Replacements in an antibody Fv modelled against a DUF4351 protein

The target was a DUF4351 domain-containing protein from an unclassified Thermosynechococcus, possibly a single domain of it.

Target sequence: MYKFTELSREEVLRMLGFTTEELKRTRFYQEVYAEAREEVLQQGLQQGLQQGETLVVLRQLRRRFGELPAGLEERIRQLPAHQIEALAEALLDFTDLEEVFAWLEHST

Starting heavy and light chains, each numbered sequentially: VH: QVQLQESGPGLVKPSETLSLTCSVSGASISKHSWIWIRQPAGKGLEWIGRFYRLGFAYYNPSLRSRVTMSVDTSKNQFSLKLTSVTAADTAVYYCARIEYSRRRGNILDYWGQGTLVTVSS VL: DIQMTQSPATLSASVGDRVSITCRASQSIDDRLAWYQQKPGKAPKLLIYKASNLYSGVPSRFSGSGSGSEFTLTISSLQPDDFAIYYCQQSKSLPLTFGQGTKVEIK

Predicted complex (target, then binder):
Amino acid sequence: MYKFTELSREEVLRMLGFTTEELKRTRFYQEVYAEAREEVLQQGLQQGLQQGETLVVLRQLRRRFGELPAGLEERIRQLPAHQIEALAEALLDFTDLEEVFAWLEHST
Amino acid sequence: QVQLQESGPGLVKPSETLSLTCSVSGASISKHSWIWIRQPAGKGLEWIGRFYRLGFAYYNPSLRSRVTMSVDTSKNQFSLKLTSVTAADTAVYYCARIEYSRRRGNILDYWGQGTLVTVSS
Amino acid sequence: DIQMTQSPATLSASVGDRVSITCRASQSIDDRLAWYQQKPGKAPKLLIYKASNLYSGVPSRFSGSGSGSEFTLTISSLQPDDFAIYYCQQSKSLPLTFGQGTKVEIK
Repeated sequence: MYKFTELSREEVLRMLGFTTEELKRTRFYQEVYAEAREEVLQQGLQQGLQQGETLVVLRQLRRRFGELPAGLEERIRQLPAHQIEALAEALLDFTDLEEVFAWLEHST
Repeated sequence: QVQLQESGPGLVKPSETLSLTCSVSGASISKHSWIWIRQPAGKGLEWIGRFYRLGFAYYNPSLRSRVTMSVDTSKNQFSLKLTSVTAADTAVYYCARIEYSRRRGNILDYWGQGTLVTVSS
Repeated sequence: DIQMTQSPATLSASVGDRVSITCRASQSIDDRLAWYQQKPGKAPKLLIYKASNLYSGVPSRFSGSGSGSEFTLTISSLQPDDFAIYYCQQSKSLPLTFGQGTKVEIK
């Protein structure tokens, strides 16, 4: 390693004696790590969005209907994200708790 | 045609538990919402609680600490338990169906005949 | 809780009279009011739903009006079968609450 101008990580490793095949494995591991990191970040974002949507749905239900029957909050917290989002839209038209229960029966 | 009939002991001792059952015919109990109401002699009507579909119940806050409602789908029945009774709990007890629609709102369309429960030593 | 107050408590009238019963809510209940008739030893029977709508099988001499916090049940020509106790009931918010009742009796 006599001089550096602007070398890629691959060029440095090749100067240190790594084969082309070893460099492909190193690059492969970095790509797998980046994919795993992105996957974890996307999962965390999705979980945070779902929790936020659930809290808004519960707040809207309480504002419209007051104190909720026991166990309803827990049931809503267990809904998958797409059902939380569908409930959030549907509840805009609800005028009675019976419509929440009818929706849960029909949509879950 | 839907019919409701209350059953249970007509006399309950103070501090004990009042237990009533409503038998339903002509409708599936799991498809509707159900309600208990009581009326002391010569007085008005008091709502006790509503049993929603999926097993959720909402009780009148004035009675909530003493009330439990339940459903037995195999017998097509729903039940009321009221604990720690006093003479103030003496009343005619009605079961009823409560139906909701956007057109009609909440209506109590079918009632049982009522059963008198007396709390006395 | 929404309190429902009926007036009068007792109404004496003759067959053929036009009678009115007033029900007042402690806060707005929109149109979420029902009227029930109760005869001695019997369960209440639904007359009017959503303030002004006649329930199936109820004679057309019964009518309801009002919205918000003041409601009226009117019997246009009182019949012998109409001597009973009448209750209003709100379903805007839980707990469901009833008026204290109005007894319509023979003058």

All structures and binding effects here, however plausible, were computed and not measured.

The first candidate carried heavy Y52→N and Y58→N, both in CDR-H2. Y52 had rested against target L97, E98 and F101, and Y58 against target E67 and P69. Binding-wise, the variant was predicted to be severely impaired, so the starting design remained the template. It could not be placed reliably on the target. Small polar amides were probably poor substitutes for broad rings on this partly hydrophobic surface.

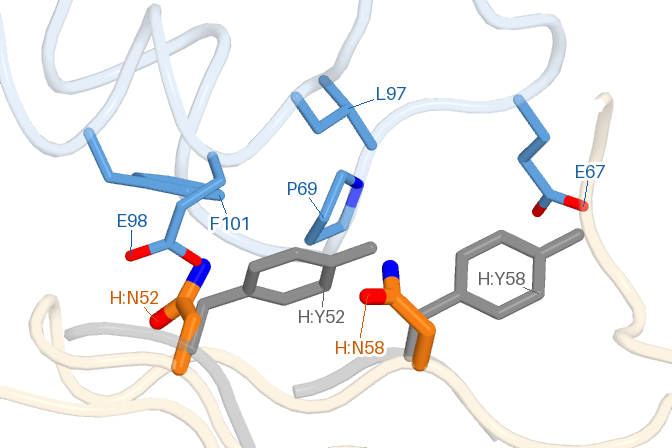
Heavy Y52→N and Y58→N laid onto the earlier pose, with old side chains gray, new ones orange, and target E67, P69, L97, E98 and F101 blue. Dashes in these pictures mark polar contacts in a single prediction; only those that persist from model to model count as bonds in the text.

Next came heavy F56→T, A57→G and Y58→L, in the same loop. F56 had lain against target G71, L72, R75 and F101, A57 had grazed P69 and A70, and Y58 had covered E67 and P69. The predicted effect of this entry was unfavorable for binding. L58 kept the tyrosine's partners and G57 still brushed P69, but T56 reached only P69 and G71, and heavy L54 lost target E105. Threonine seemed too short to fill the phenyl ring's place.

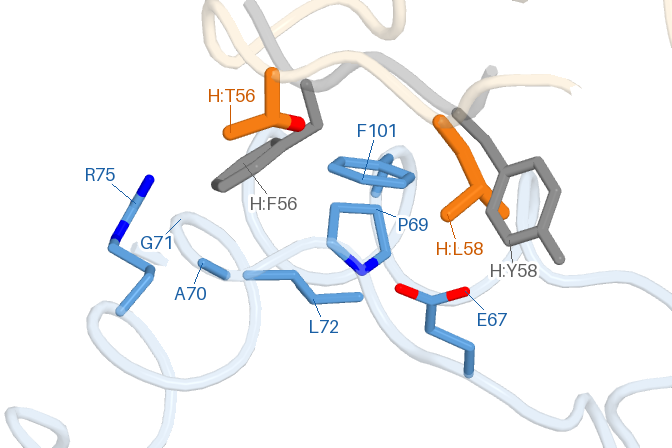
Heavy F56→T and Y58→L with target E67, P69, A70, G71, L72, R75 and F101.

Heavy R50→N in CDR-H2 was paired with heavy Y100→S in CDR-H3. R50 had formed a salt bridge with target E98, while Y100 had hydrogen-bonded to T95 and E99 and lain along D96, E98 and E99. The changes hurt predicted binding badly, and no dependable pose emerged. Losing a positive charge and a large ring around E98 offered a likely explanation, though their shares could not be separated.

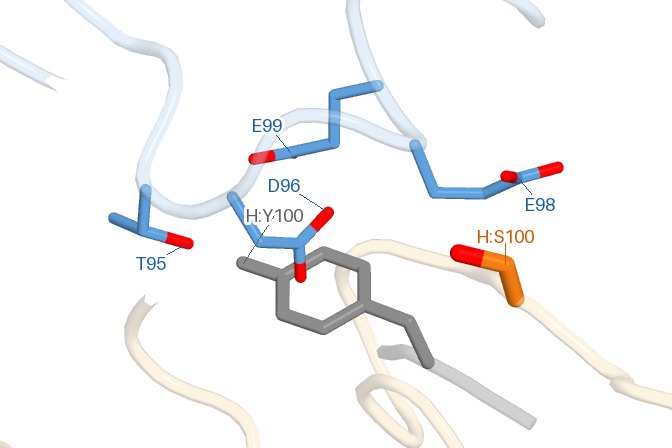
Heavy Y100→S with target T95, D96, E98 and E99.

The following candidate combined heavy S33→Q (CDR-H1), L54→F (CDR-H2) and R102→F (CDR-H3). S33 had hydrogen-bonded to target E98, and L54 had touched F101, L104 and E105. R102 had bonded to the backbone of target D93 and paired with the charge of E99. Owing to these replacements, the modelled complex weakened greatly, and its arrangement became uncertain. Phenylalanine could supply neither of the arginine's polar interactions, and the larger residues at 33 and 54 may have crowded the interface.

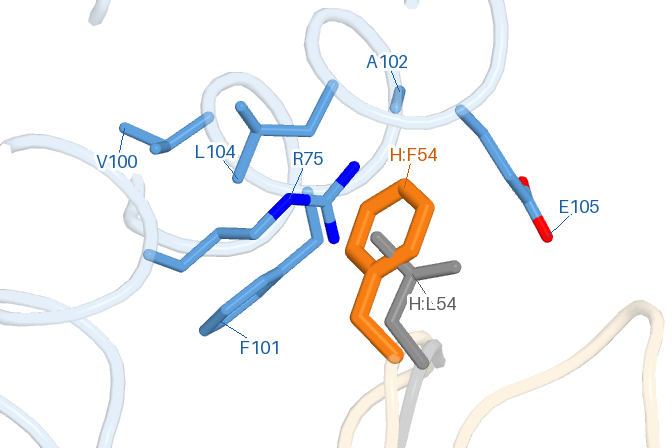
Heavy L54→F laid onto the earlier pose, with target R75, V100, F101, A102, L104 and E105.

Heavy S30→D, Y52→P and Y100→D followed. S30, in CDR-H1, had no lasting target contact, whereas Y52 had covered target L97, E98 and F101, and Y100 had met T95, D96, E98 and E99. Predicted binding was heavily impaired, with no trustworthy placement. Both rings were gone, proline may have distorted CDR-H2, and an aspartate at 100 would probably have been repelled by the target's carboxylates.

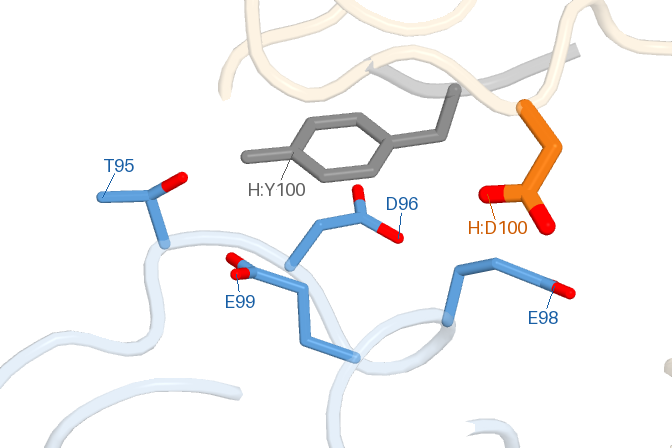
Heavy Y100→D laid onto the earlier pose, with target T95, D96, E98 and E99.

Another candidate joined heavy N106→E in CDR-H3 to light R32→W in CDR-L1. N106 had hydrogen-bonded to target D96, and R32 to the backbone of target T95. The entry was computed to be unfavorable for binding, and its pose was unresolved. Adding a negative charge and removing a positive one near D96 plausibly suited this acidic loop poorly.

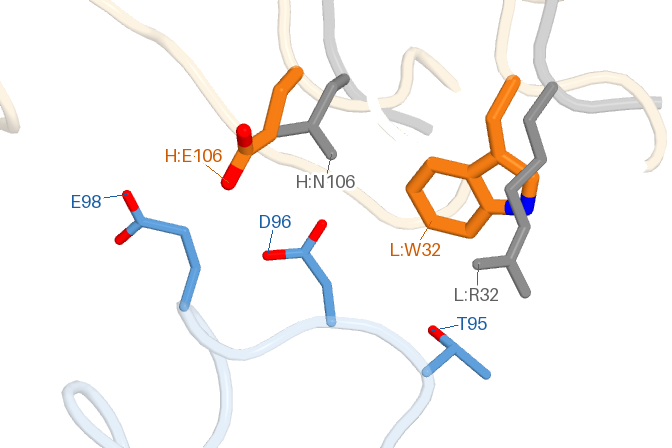
Light R32→W and heavy N106→E with target T95, D96 and E98.

Heavy Y100→F was then tried with heavy R102→W. The tyrosine had lain along target D96, E98 and E99 and bonded to T95 and E99, while the arginine had engaged D93 and E99. The pair hurt predicted binding severely, leaving no credible docking geometry. Together the replacements removed both residues' polar links to E99, which may have mattered more than retaining bulk.

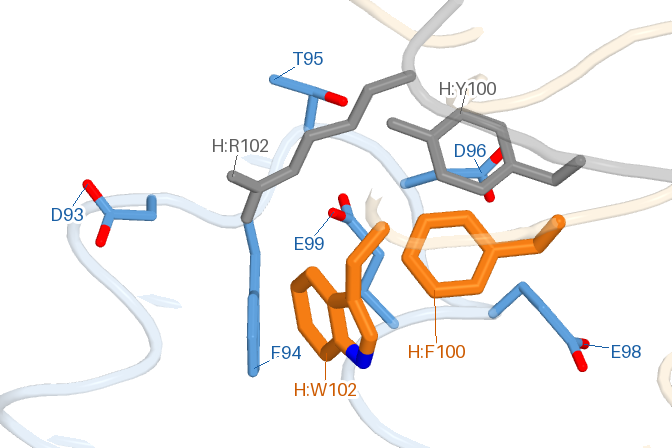
Heavy Y100→F and R102→W with target D93, F94, T95, D96, E98 and E99.

The next candidate carried heavy A57→T, heavy Y100→F and, in CDR-L3, light L94→Q. A57 had only skimmed target P69 and A70, and L94 had skimmed L97. Y100 had held its ring and hydroxyl against the target stretch from T95 to E99. With these replacements the modelled complex strengthened, and the candidate became the template.

F100 kept the ring contacts without the hydrogen bonds, and T57 remained peripheral. Light Q94 lay against target L97, bonded to the backbone of E67 and made a main-chain hydrogen bond with F65. Heavy Y58 also gained a hydrogen bond to E67. These new links may have driven the gain, although no replacement was tested alone. The hydroxyl at 100 appeared dispensable here, casting suspicion on R102→W in the preceding candidate.

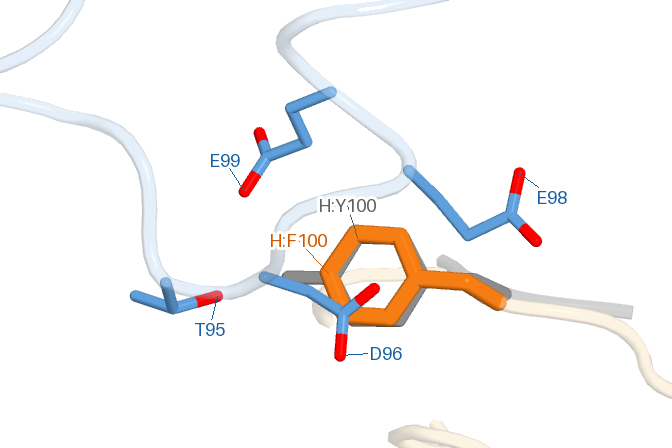
Heavy Y100→F with target T95, D96, E98 and E99.

On this template, heavy R53→L in CDR-H2 was combined with heavy F100→R. R53 had touched target A102 and formed a salt bridge with E105, and F100 had spanned D96, E98 and E99. In predicted binding, the variant was greatly impaired. L53 met F101 and A102 and bonded to E98 through its backbone, but the salt bridge was gone. R100 touched only E98, suggesting that a positive charge could not stand in for a flat ring even among acidic residues.

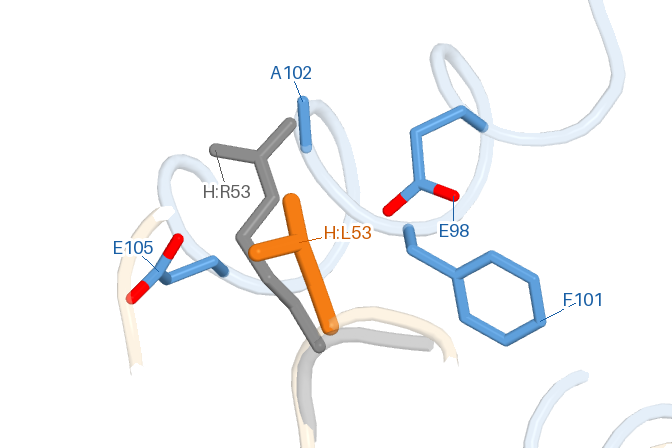
Heavy R53→L with target E98, F101, A102 and E105.

Heavy H32→N in CDR-H1 came with heavy N106→H. H32 had no persistent partner, and N106 had hydrogen-bonded to target D96. The expected effect was unfavorable for binding. N32 made no steady contact, H106 preserved the D96 bond, and heavy R53 gained a salt bridge and a hydrogen bond with target E98. However, heavy Y52 lost L97, and light Q94 lost its F65 bond. A small shift in the pose was possible, but the contacts gave no clear cause.

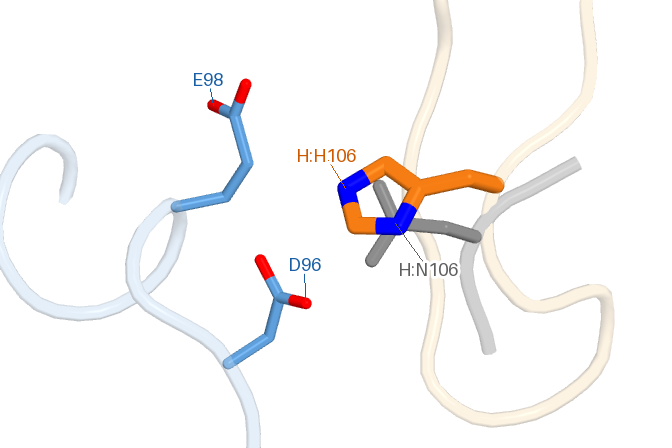
Heavy N106→H with target D96 and E98.

Heavy L54→G, F100→Y and R104→T were tested together. L54 had contacted target L104 and E105, F100 had covered D96, E98 and E99, and R104, in CDR-H3, had no regular contact. The changes were roughly neutral for predicted binding, and the template was kept. Y100 regained its bonds to T95 and E99, G54 and T104 had no steady partners, and light Q94 lost its F65 bond. Either the leucine contributed little or gains and losses cancelled.

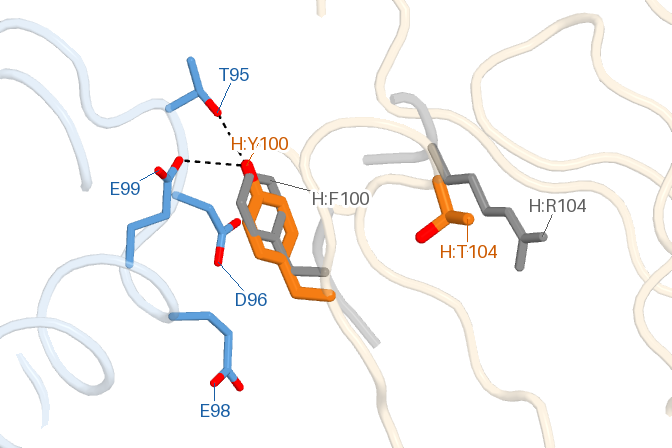
Heavy F100→Y and R104→T with target T95, D96, E98 and E99.

Heavy R104→T was next paired with heavy N106→S. Of the old residues, only N106 had a steady partner, target D96. Owing to this pair, the complex was predicted to strengthen, and both replacements entered the template. S106 kept the D96 hydrogen bond, T104 stayed clear of the target, and heavy R50 lost some close contact with E98. The contacts did not explain the gain, though a compact serine may have fitted beside D96 more easily than asparagine or histidine.

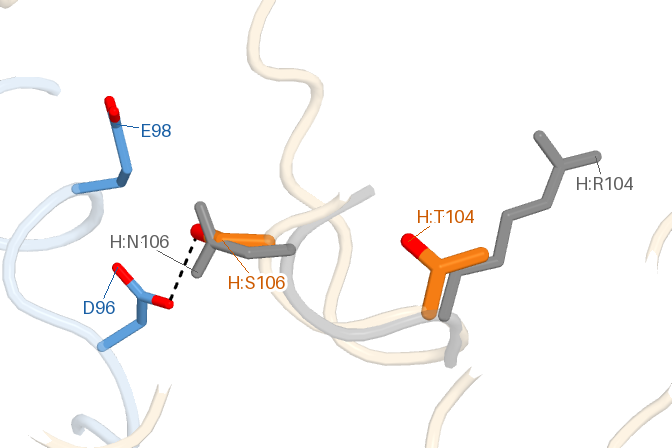
Heavy N106→S and R104→T with target D96 and E98.

The next candidate carried heavy Y52→F, R53→S and T57→A. Y52 had rested on target P69, L97, E98 and F101, and R53 had touched A102 and paired with E105. In this template, T57 had a main-chain hydrogen bond with target A70. Binding was computed to be impaired. F52 kept the tyrosine's partners, but S53 only grazed F101 and E105, A57 only grazed P69, and framework residue heavy R64 lost its salt bridge with E67. The missing polar links seemed likelier causes than the change of ring.

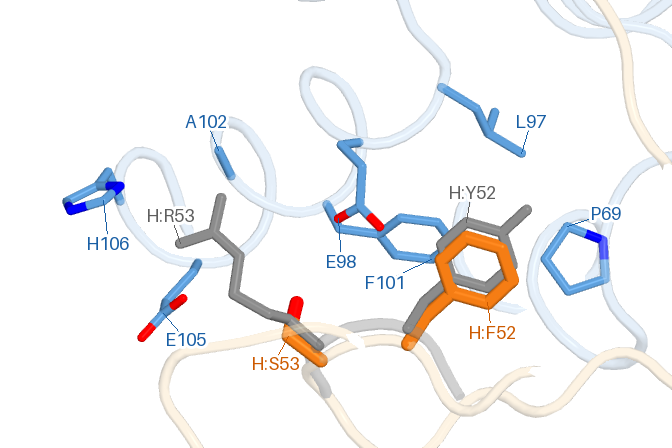
Heavy Y52→F and R53→S with target P69, L97, E98, F101, A102, E105 and H106.

Heavy R53→Q and T57→Q altered the residues that had held target A102 and E105 and the backbone of A70, respectively. The entry was strongly unfavorable for predicted binding. Q57 retained the A70 bond, while Q53 made only glancing contact with F101, A102 and E105. A long polar side chain apparently could not replace the charge at 53, although the bulkier residue at 57 may also have had a cost.

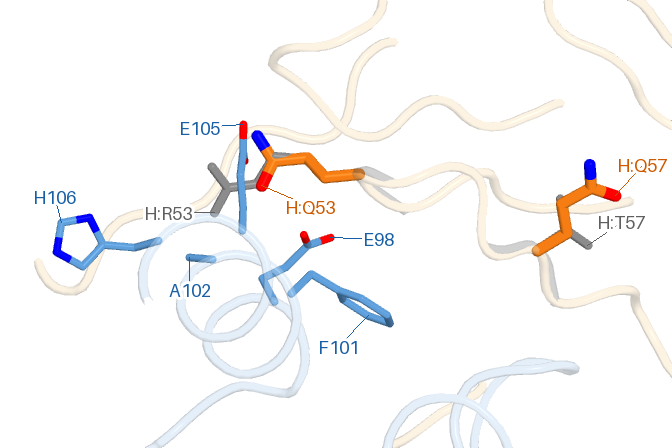
Heavy R53→Q and T57→Q with target E98, F101, A102, E105 and H106.

Heavy R103→E in CDR-H3 was combined with light P95→S in CDR-L3. Neither old residue had touched the target consistently. The changes helped predicted binding and were carried into the template. The new residues also lacked steady contacts. Heavy R102 settled against target D93, while heavy T57 and light Q94 lost their main-chain bonds to A70 and F65. An indirect effect on loop shape was conceivable, but the contacts left the gain unexplained.

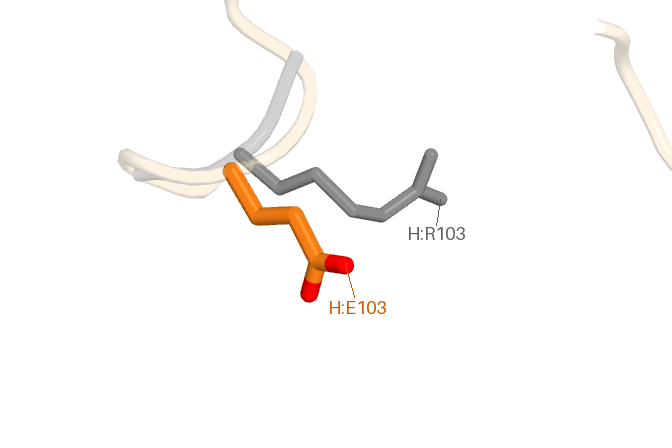
Heavy R103→E, with no target residue near enough to be drawn.

Heavy R53→V, F56→Y and T57→G came next. R53 had engaged target A102 and E105, F56 had lain against G71, L72, R75 and F101, and T57 had brushed P69 and A70. With these replacements the modelled complex weakened. Y56 and G57 kept their predecessors' partners, but V53 scarcely reached F101 and E105. Heavy Y58 lost its E67 hydrogen bond, while light Q94 gained one to the F65 backbone. As in every candidate lacking R53, the lost salt bridge was a likely contributor, though never isolated.

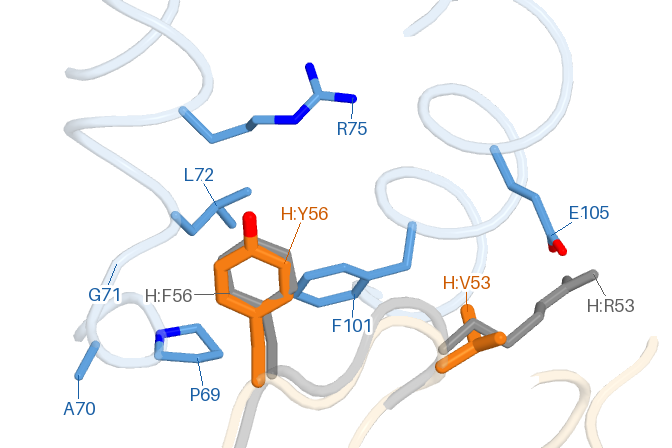
Heavy F56→Y and R53→V with target P69, A70, G71, L72, R75, F101 and E105.

The best design was therefore the template holding heavy A57→T, Y100→F, R103→E, R104→T and N106→S, with light L94→Q and P95→S. Its predicted binding was far better than that of the starting design, and its modelled interface was moderately confident.

Final sequences: VH: QVQLQESGPGLVKPSETLSLTCSVSGASISKHSWIWIRQPAGKGLEWIGRFYRLGFTYYNPSLRSRVTMSVDTSKNQFSLKLTSVTAADTAVYYCARIEFSRETGSILDYWGQGTLVTVSS VL: DIQMTQSPATLSASVGDRVSITCRASQSIDDRLAWYQQKPGKAPKLLIYKASNLYSGVPSRFSGSGSGSEFTLTISSLQPDDFAIYYCQQSKSQSLTFGQGTKVEIK

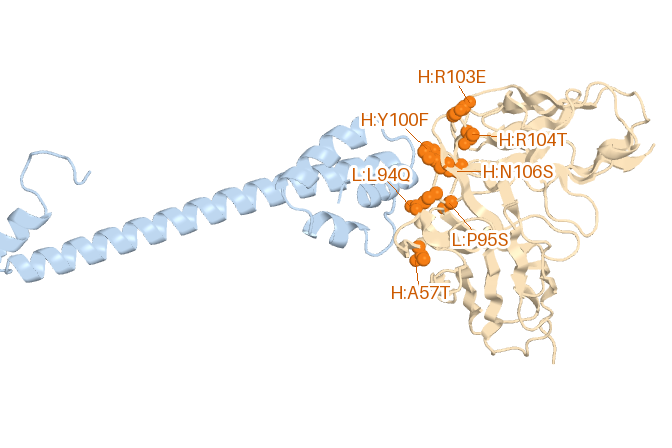
The whole final complex, with the target pale blue, the binder pale orange and side chains differing from the start as orange spheres.

Overall, the predictions favored aromatic rings over the target's exposed patches and positive charges facing its acidic residues. The rings were heavy Y52 over P69, L97, E98 and F101, heavy F56 by L72, R75 and F101, heavy Y58 by E67 and P69, and F or Y at heavy 100 along D96, E98 and E99. Heavy R50, R53, R64 and R102 paired with target E98, E105, E67 and E99, respectively, and light R32 with D96. Small hydroxyl residues at heavy 33 and 106 bonded to E98 and D96, and glutamine at light 94 reached the E67 backbone.

Arginines without a steady partner, at heavy 103 and 104, could be given up, and heavy 54 appeared to tolerate glycine. The predictions argued against shrinking the rings, removing paired arginines, putting a charge at heavy 100, or placing a carboxylate against target D96 to E99. Since replacements always came in groups, these preferences for individual positions remained inferences.